The target is the conjugal transfer protein TraJ from Alphaproteobacteria, or possibly one domain of it.

Target sequence: MTAPKRMLLKAYVKPELHKRITDHAKRTKLSASRVVERVLETGKLPDQSLDQAILHLLEINADQARLGNLLLKGINEASDGHLVRQMQTLLKDVRSTQGQIKAKVARLRP

Starting minibinder sequence: MKISMEELRRKDAELKQEFRDLLMAFLSSSGSLSAEEQDEFTEKLVKILKKFFRVVLMITRQAEEQ

Co-folded model of the target and the binder:
């Protein structure tokens, strides 16, 4: 009866990381595979959700700019002063939101 | 109830399309709306913008939790 079989995980890594892992394995008399396994068991797996959130916020900001331009076109074609004022308030809110998105992105990126 | 990043992306896309459709309809009418229609138009725009901001906040919160 053999121990549970380990599964193959294949990855390319930068040369300096490869050297760090192999050097550590030699110093500790462990296989490179066991070093990687130990690091993954005790380490924190990276999460790309921050990068994805930043990309989504930037996409939203760009689309908000386009929608703001369309709203401005509507303001210029509106014939009622009350409607113009309401749409100008909305445009100000869109631009304020764009500023807030840019600020959030700046705080999320180191 | 926790919303996934995929659901937030889908909601964002739906809100963008709804906003665009509403403005394009307004532009097609040459901006001629009754007082009641104007109130409905602006109310819908405000609601969509509030939902956009909520989506932004949810995305930011998920990112900050990482």
């Amino acid at each position: 009866m053999t121990a549970p079989k380990r599964m193959l995980l294949k990855a390319y890594v930068k040369p300096e990381l490869h050297k760090r892992i192999t050097d550590h394995a030699k110093r500790t008399k462990l296989s490179a595979s066991r070093v990687v396994e130990r690091v993954l068991e005790t380490g924190k797996l990276p999460d790309q959700s921050l990068d994805q959130a930043i990309l989504h916020l930037l996409e939203i900001n760009a689309d908000q700019a386009r929608l703001g331009n369309l709203l401005l076109k509507g303001i210029n074609e509106a014939s009622d002063g009350h409607l113009v004022r309401q749409m100008q308030t909305l445009l100000k809110d869109v631009r304020s939101t764009q500023g807030q998105i840019k600020a959030k992105v700046a705080r999320l990126r180191p | 109830m926790k919303i996934s990043m995929e659901e937030l992306r889908r909601k964002d896309a739906e809100l963008k399309q709804e906003f665009r459709d509403l403005l394009m309809a307004f532009l097609s009418s040459s901006g001629s709306l009754s007082a009641e229609e104007q109130d409905e138009f602006t109310e819908k725009l405000v609601k969509i913008l509030k939902k956009f901001f909520r989506v932004v906040l949810m995305i930011t919160r998920q990112a900050e939790e990482q």

Every structure and effect on binding described here is computed, so each is a plausible estimate rather than a measurement.

What happens on mutating glutamine 38 to lysine, in the binder's second helix? Predicted affinity is higher. Gln38 rests against the target's Asp80 and Leu83, whereas lysine forms a salt bridge with Asp80, a charge pairing that probably explains the gain. Next door, binder Asp39 picks up a hydrogen bond to target Gln86. This candidate becomes the baseline.

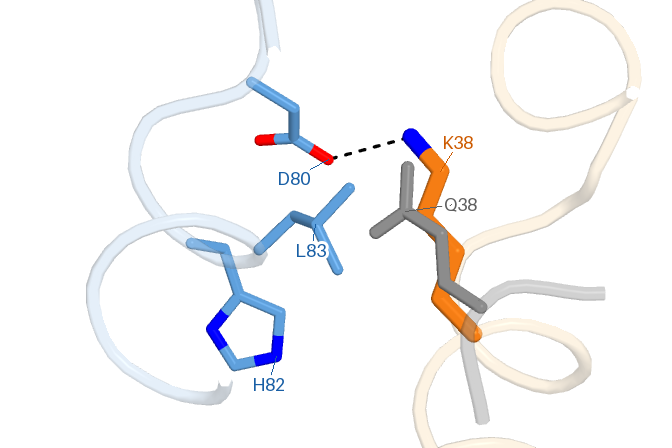
Glutamine 38 to lysine near target Asp80, His82 and Leu83, with the old side chain gray, the new one orange and target residues blue. Dashes in these pictures mark polar contacts in a single prediction; the description keeps to bonds found in a majority of the models.

How does the binder respond to changing phenylalanine 19 to leucine, in its first helix? Predicted affinity is far lower. Phe19 lies against the target's Leu67 and Leu71, and with leucine the model cannot place the binder reliably. The smaller side chain may leave this hydrophobic patch underfilled. Phe19 stays.

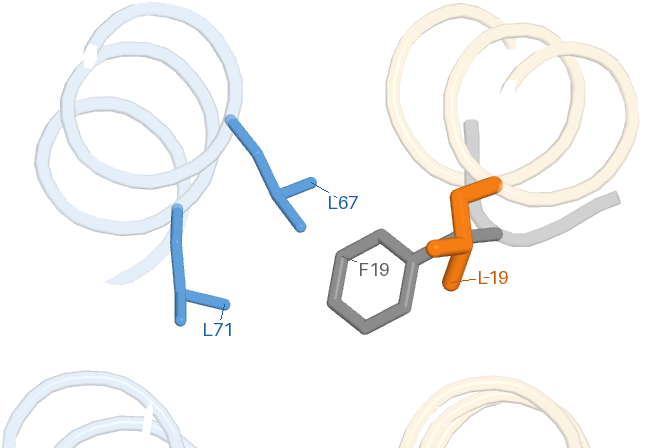
Phenylalanine 19 to leucine, with target Leu67 and Leu71.

What about lysine 38 to tyrosine together with glutamate 64 to glutamine, both in the second helix? The pair gives much lower predicted affinity and is dropped. Binder Lys38 pairs with target Asp80, and binder Glu64 with target Arg107. Neutral replacements cannot form those salt bridges, which may be why no dependable complex emerges, but neither mutation can be blamed individually.

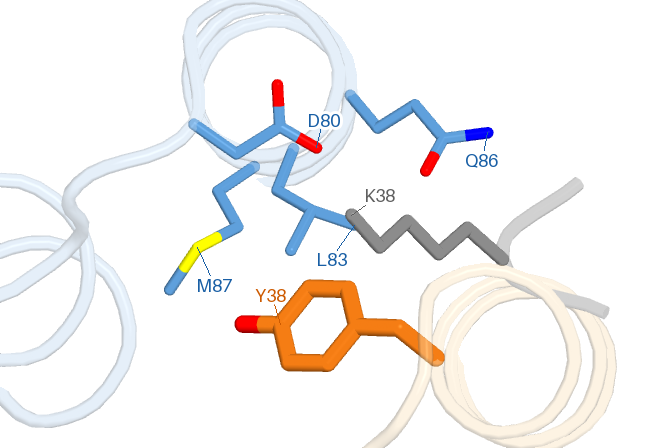
Lysine 38 to tyrosine, with target Asp80, Leu83, Gln86 and Met87.

Suppose the mutation is aspartate 12 to tryptophan, in the first helix. What follows? Predicted affinity is much lower. Binder Asp12 touches target Ile60 and sits near the like-charged Asp63. Tryptophan removes that repulsion, yet the binding arrangement becomes uncertain, perhaps because the large ring has no room here. The baseline stands.

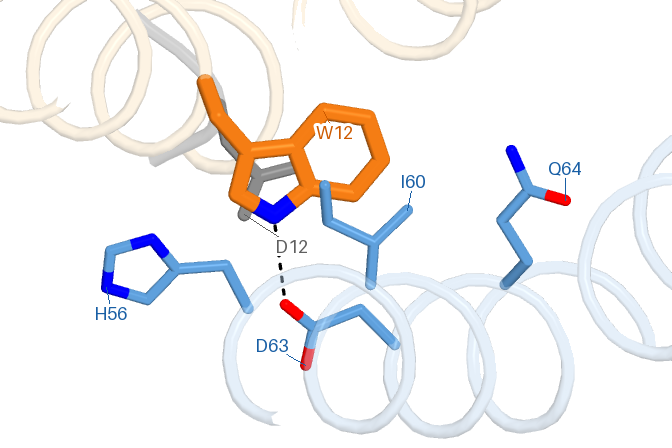
Aspartate 12 to tryptophan, with target His56, Ile60, Asp63 and Gln64.

One turn along that helix, what does lysine 16 to tryptophan do? It lowers predicted affinity and is not kept. Binder Lys16 forms a salt bridge with target Asp63. Tryptophan spreads over Asp63, Arg66, Leu67 and Leu70 but offers the aspartate no charged partner, and binder Phe53 loses touch with target Lys104. Covering more surface apparently does not compensate for placing a bulky, mostly nonpolar ring beside charged residues.

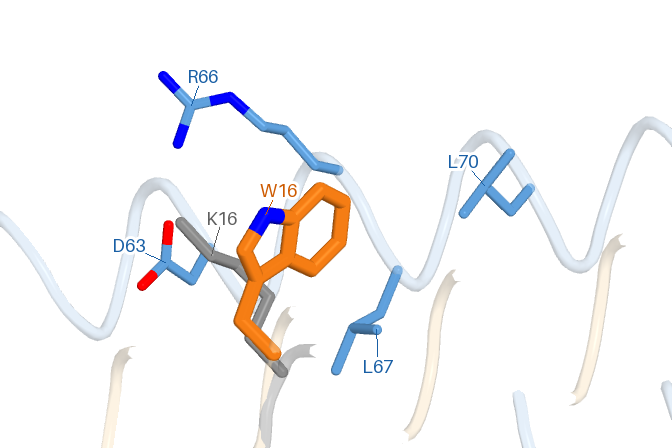
Lysine 16 to tryptophan, with target Asp63, Arg66, Leu67 and Leu70.

How does leucine 57 to lysine, in the binder's second helix, compare with the baseline? Its predicted affinity is far lower, so leucine remains. Binder Leu57 only grazes target Lys104, and the mutant has no trustworthy docked position. Repulsion between the two lysines is a possible cause, though the faint original contact says little.

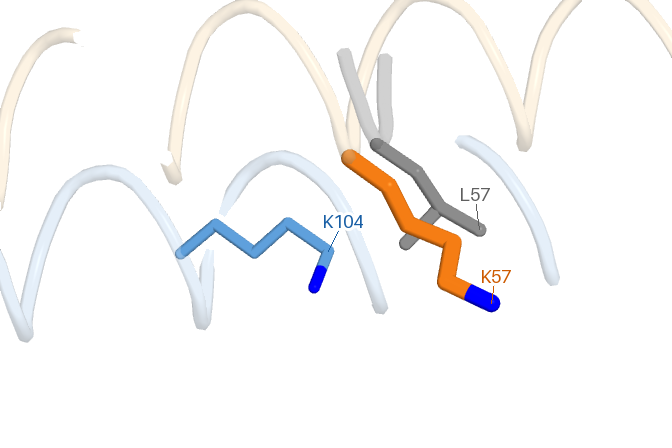
Leucine 57 to lysine, with target Lys104.

What comes of glutamate 64 to arginine, near the end of the same helix? Predicted affinity falls sharply. Binder Glu64 forms a salt bridge with target Arg107, and the mutation would set positive charge against positive charge. That probably explains why the complex is no longer well defined. Glutamate is retained.

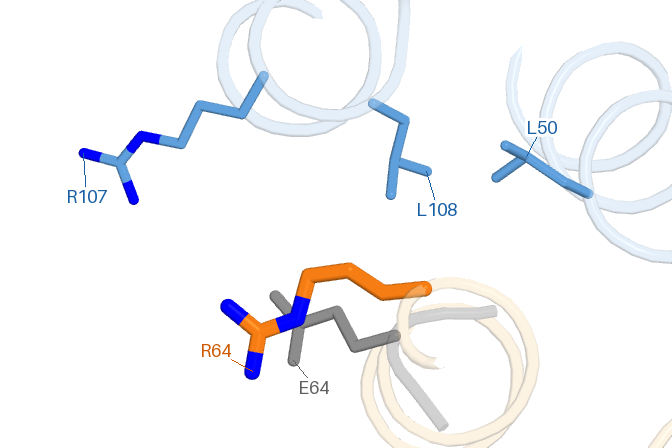
Glutamate 64 to arginine, with target Leu50, Arg107 and Leu108.

What is the effect of valine 55 to alanine, also in the second helix? The candidate is discarded, with much lower predicted affinity. Binder Val55 merely brushes target Ile60, yet with alanine the binder's placement is unresolved. The contacts do not explain so large a loss, although valine might help hold the binder's own helices together.

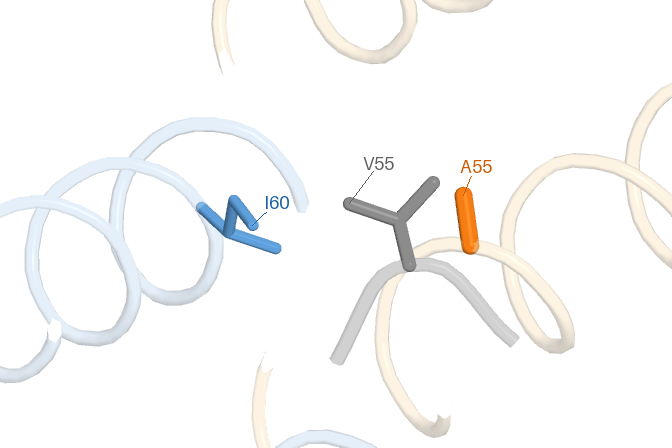
Valine 55 to alanine, with target Ile60.

Where does phenylalanine 26 to leucine, in the first helix, leave the design? Predicted affinity is far higher. Binder Phe26 touches target Leu83 and Met87, while leucine keeps only Leu83, and farther away binder Met5 regains contact with target His56. These changes do not readily account for the size of the gain, but the smaller side chain may let the helices seat better. Leu26 joins Lys38 in the baseline.

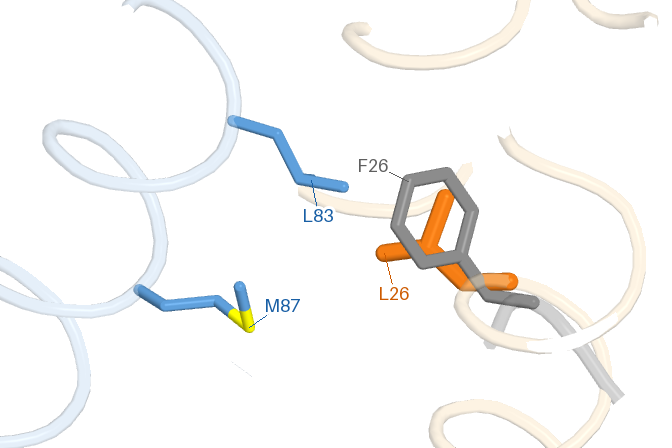
Phenylalanine 26 to leucine, with target Leu83 and Met87.

What if aspartate 12 to histidine is combined with leucine 27 to asparagine, both in the first helix? Predicted affinity is far lower, and neither is adopted. In the baseline, Asp12 meets target Ile60, and Leu27 meets target Gly74 and Met87. The mutant cannot be docked with confidence. Histidine may crowd its site, or polar asparagine may suit its nonpolar neighbors poorly, and this candidate cannot separate the two.

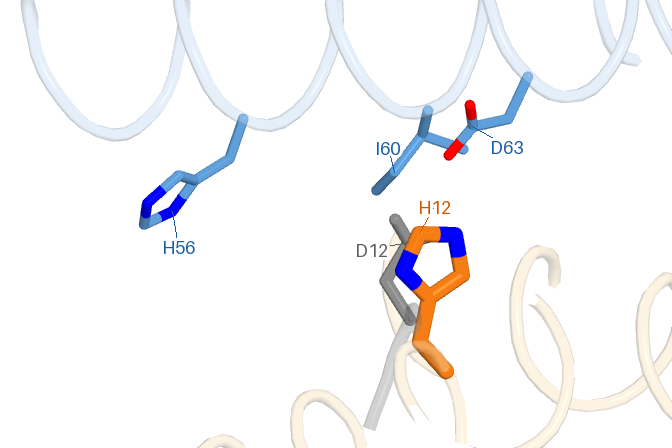
Aspartate 12 to histidine, with target His56, Ile60 and Asp63.

How does glutamate 65 to alanine, at the binder's C-terminal end, fare? Predicted affinity is essentially unchanged. Neither side chain makes a lasting contact with the target, which fits the neutral result. Binder Met5 loses its contact with target His56 at no evident cost. The baseline keeps Glu65.

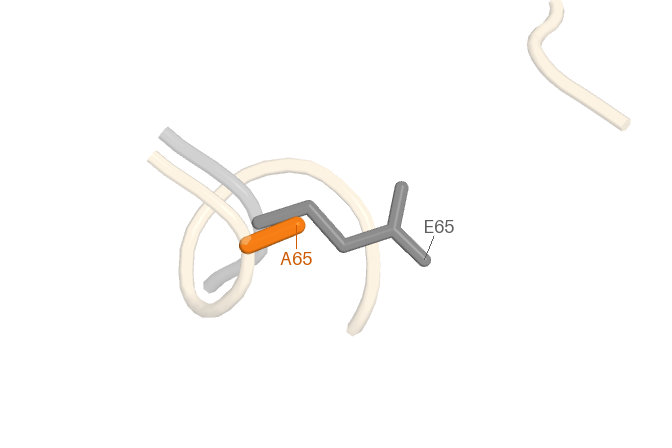
Glutamate 65 to alanine, with no target residue close enough to be drawn.

And arginine 20 to histidine, in the first helix? There is no clear shift in predicted affinity. Both binder side chains lean on target Leu70, so that contact does not seem to need arginine's length or charge. Arg20 stays.

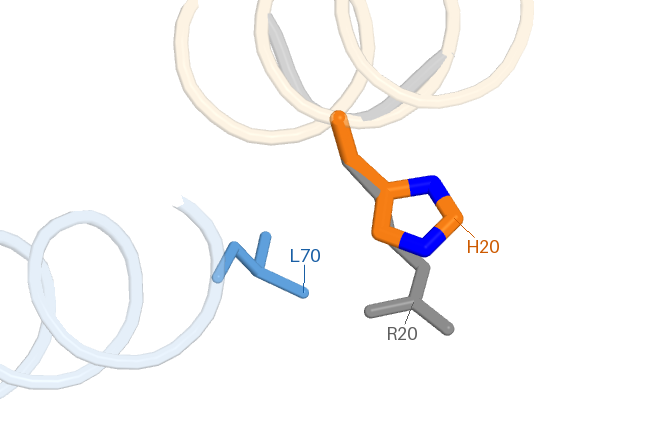
Arginine 20 to histidine, with target Leu70.

What results from leucine 27 to phenylalanine in the first helix, plus threonine 42 to alanine in the second? Predicted affinity is lower, and the pair is set aside. Binder Phe27 touches target Gly74 and Met87 just as leucine does, and binder Leu26 now reaches Met87 too. Binder Ala42 still touches target Gln86 but lacks the hydroxyl with which threonine hydrogen-bonds to it. The missing bond is a plausible cause, though crowding by phenylalanine cannot be excluded.

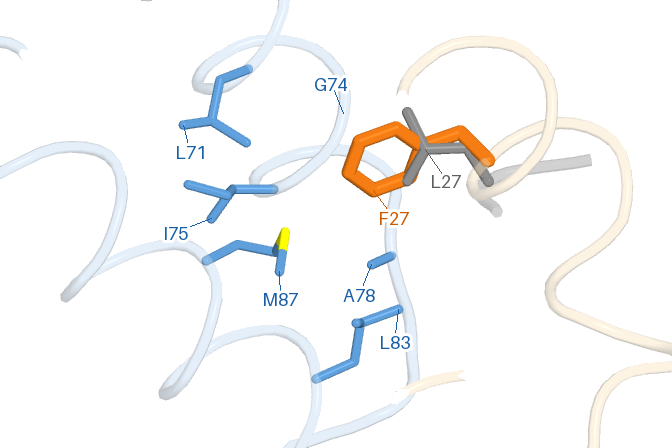
Leucine 27 to phenylalanine, with target Leu71, Gly74, Ile75, Ala78, Leu83 and Met87.

How does aspartate 12 to serine in the first helix perform alongside phenylalanine 53 to lysine in the second? Together they give higher predicted affinity. Binder Ser12 keeps the contact with target Ile60 while removing a negative charge near Asp63. Binder Phe53 rests on target Gln100, whereas lysine forms a salt bridge with Asp93 and a hydrogen bond with Thr97. Binder Leu49 and Phe52 also gain contacts, with target Asp93 and Ile60 respectively. Either mutation could be helping, and both enter the baseline.

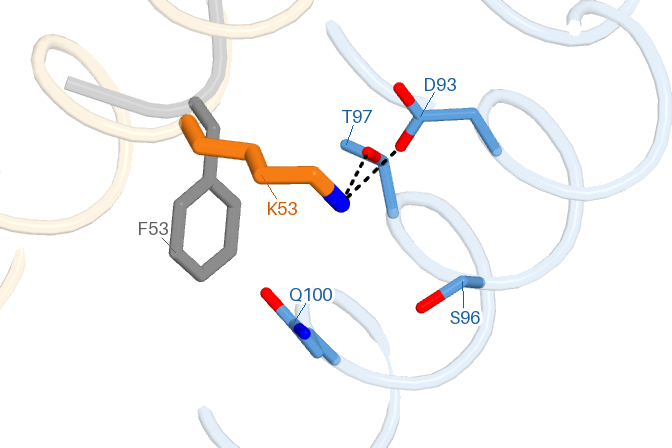
Phenylalanine 53 to lysine, with target Asp93, Ser96, Thr97 and Gln100.

What does alanine 13 to lysine, in the first helix, do to this baseline? Predicted affinity stays about level. Binder Ala13 has no persistent target contact, while lysine forms salt bridges with target Glu59 and Asp63. These may add little because binder Arg9 and Lys16 already pair with the same residues. Alanine is kept.

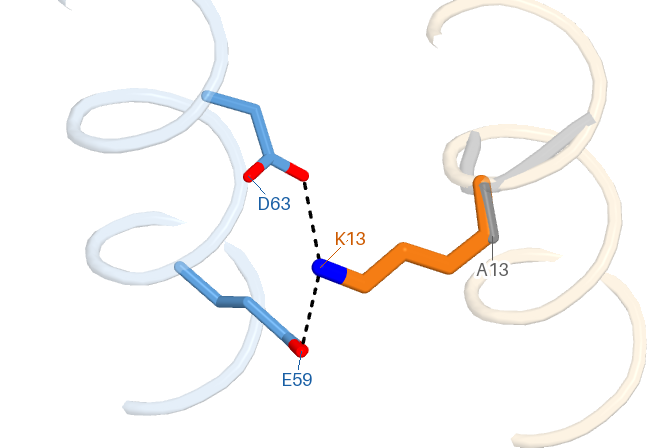
Alanine 13 to lysine, with target Glu59 and Asp63.

Take lysine 16 to histidine in the first helix, with phenylalanine 52 to leucine in the second. What changes? Predicted affinity is much the same, and the baseline holds. Binder His16 gives up the salt bridge with target Asp63 but still touches it, meets Leu67, hydrogen-bonds to Gln64 and relieves a charge repulsion with Arg66. Binder Leu52 loses phenylalanine's contacts with target Ile60 and Leu67 and only skims Gln64. Gains and losses may cancel, or both mutations may be harmless.

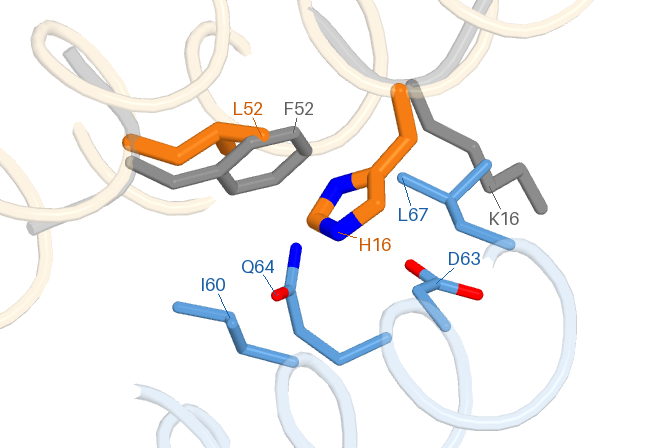
Lysine 16 to histidine and phenylalanine 52 to leucine, with target Ile60, Asp63, Gln64 and Leu67.

What happens with methionine 24 to valine, in the first helix? Predicted affinity hardly moves. Binder Met24 has no consistent partner on the target, and valine comes only into marginal contact with target Leu70, so the position appears peripheral. The mutation is not carried forward.

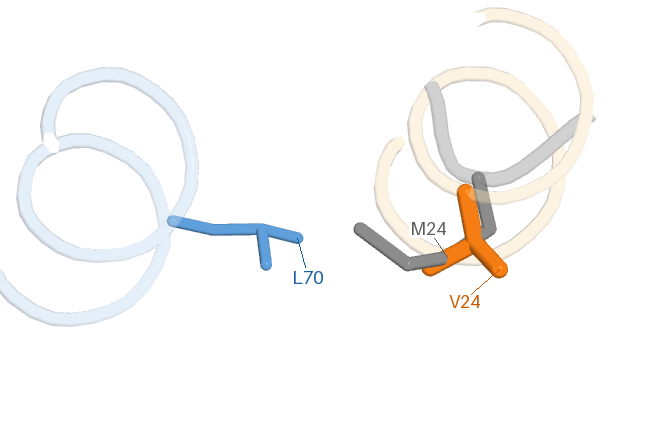
Methionine 24 to valine, with target Leu70.

How about alanine 63 to glycine, in the binder's second helix? Predicted affinity is comparable to the baseline's. Alanine sits against target Leu108, while glycine lies loosely near Ser49, Leu50, Ala53 and Leu108, and binder Ile59 recovers a contact with target His56. The methyl group seems dispensable, but removing it brings no advantage, so Ala63 remains.

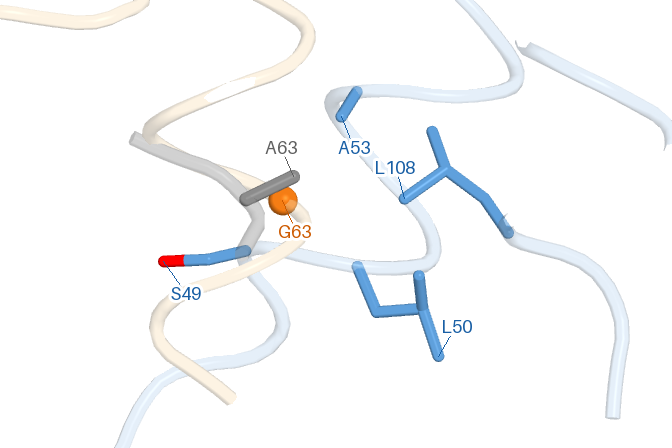
Alanine 63 to glycine, with target Ser49, Leu50, Ala53 and Leu108.

What is the result of phenylalanine 52 to tryptophan, in the same helix? Again, predicted affinity is about the same. The larger ring keeps the contacts with target Ile60 and Leu67 and adds Asp63. Elsewhere, binder Met24 and Lys53 settle against the target, while binder Phe19, Arg20 and Leu49 lose contact with target Leu71, Leu70 and Leu90 respectively. The extra bulk seems to redistribute the packing without improving it, and Phe52 stays.

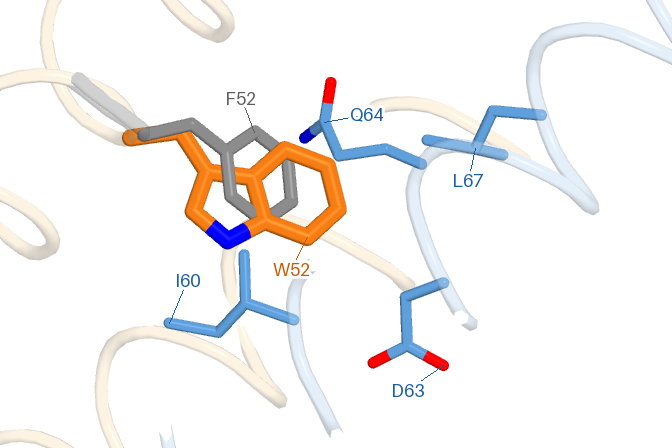
Phenylalanine 52 to tryptophan, with target Ile60, Asp63, Gln64 and Leu67.

The best design overall therefore carries aspartate 12 to serine, phenylalanine 26 to leucine, glutamine 38 to lysine and phenylalanine 53 to lysine. Its predicted affinity is far higher than the starting design's, and its interface is modelled with confidence.

Final sequence: MKISMEELRRKSAELKQEFRDLLMALLSSSGSLSAEEKDEFTEKLVKILKKFKRVVLMITRQAEEQ

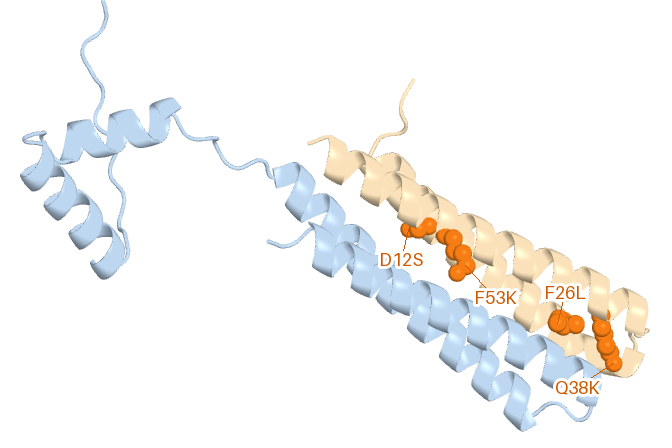
The whole final complex, with the target pale blue, the binder pale orange and the side chains that differ from the start as orange spheres.

For this target, the predictions favor two helices that present a hydrophobic face. Binder Phe19, Leu23, Leu26 and Leu27 cover target Leu67, Leu70, Leu71, Leu83 and Met87, while binder Leu45, Leu49, Val56 and Ile59 cover target Leu90, Val94, Ile101 and Leu57. The preferred size depends on the site: phenylalanine over leucine at binder position 19, but leucine over phenylalanine at 26.

Around that face, the predictions favor complementary polar groups, with binder Lys38 opposite target Asp80 and binder Glu64 opposite target Arg107. Binder Thr42 hydrogen-bonds to target Gln86, though its contribution is not isolated. A small neutral residue at binder position 12 and a lysine at 53, reaching target Asp93 and Thr97, are supported as a pair. Binder positions 13, 20, 24, 52, 63 and 65 tolerate the substitutions tried.

The predictions disfavor tryptophan at binder positions 12 and 16, positive charge at 57 and 64 near the target's Lys104 and Arg107, and trimming binder Val55 to alanine. Extra contacts alone, even salt bridges, do not ensure higher predicted affinity.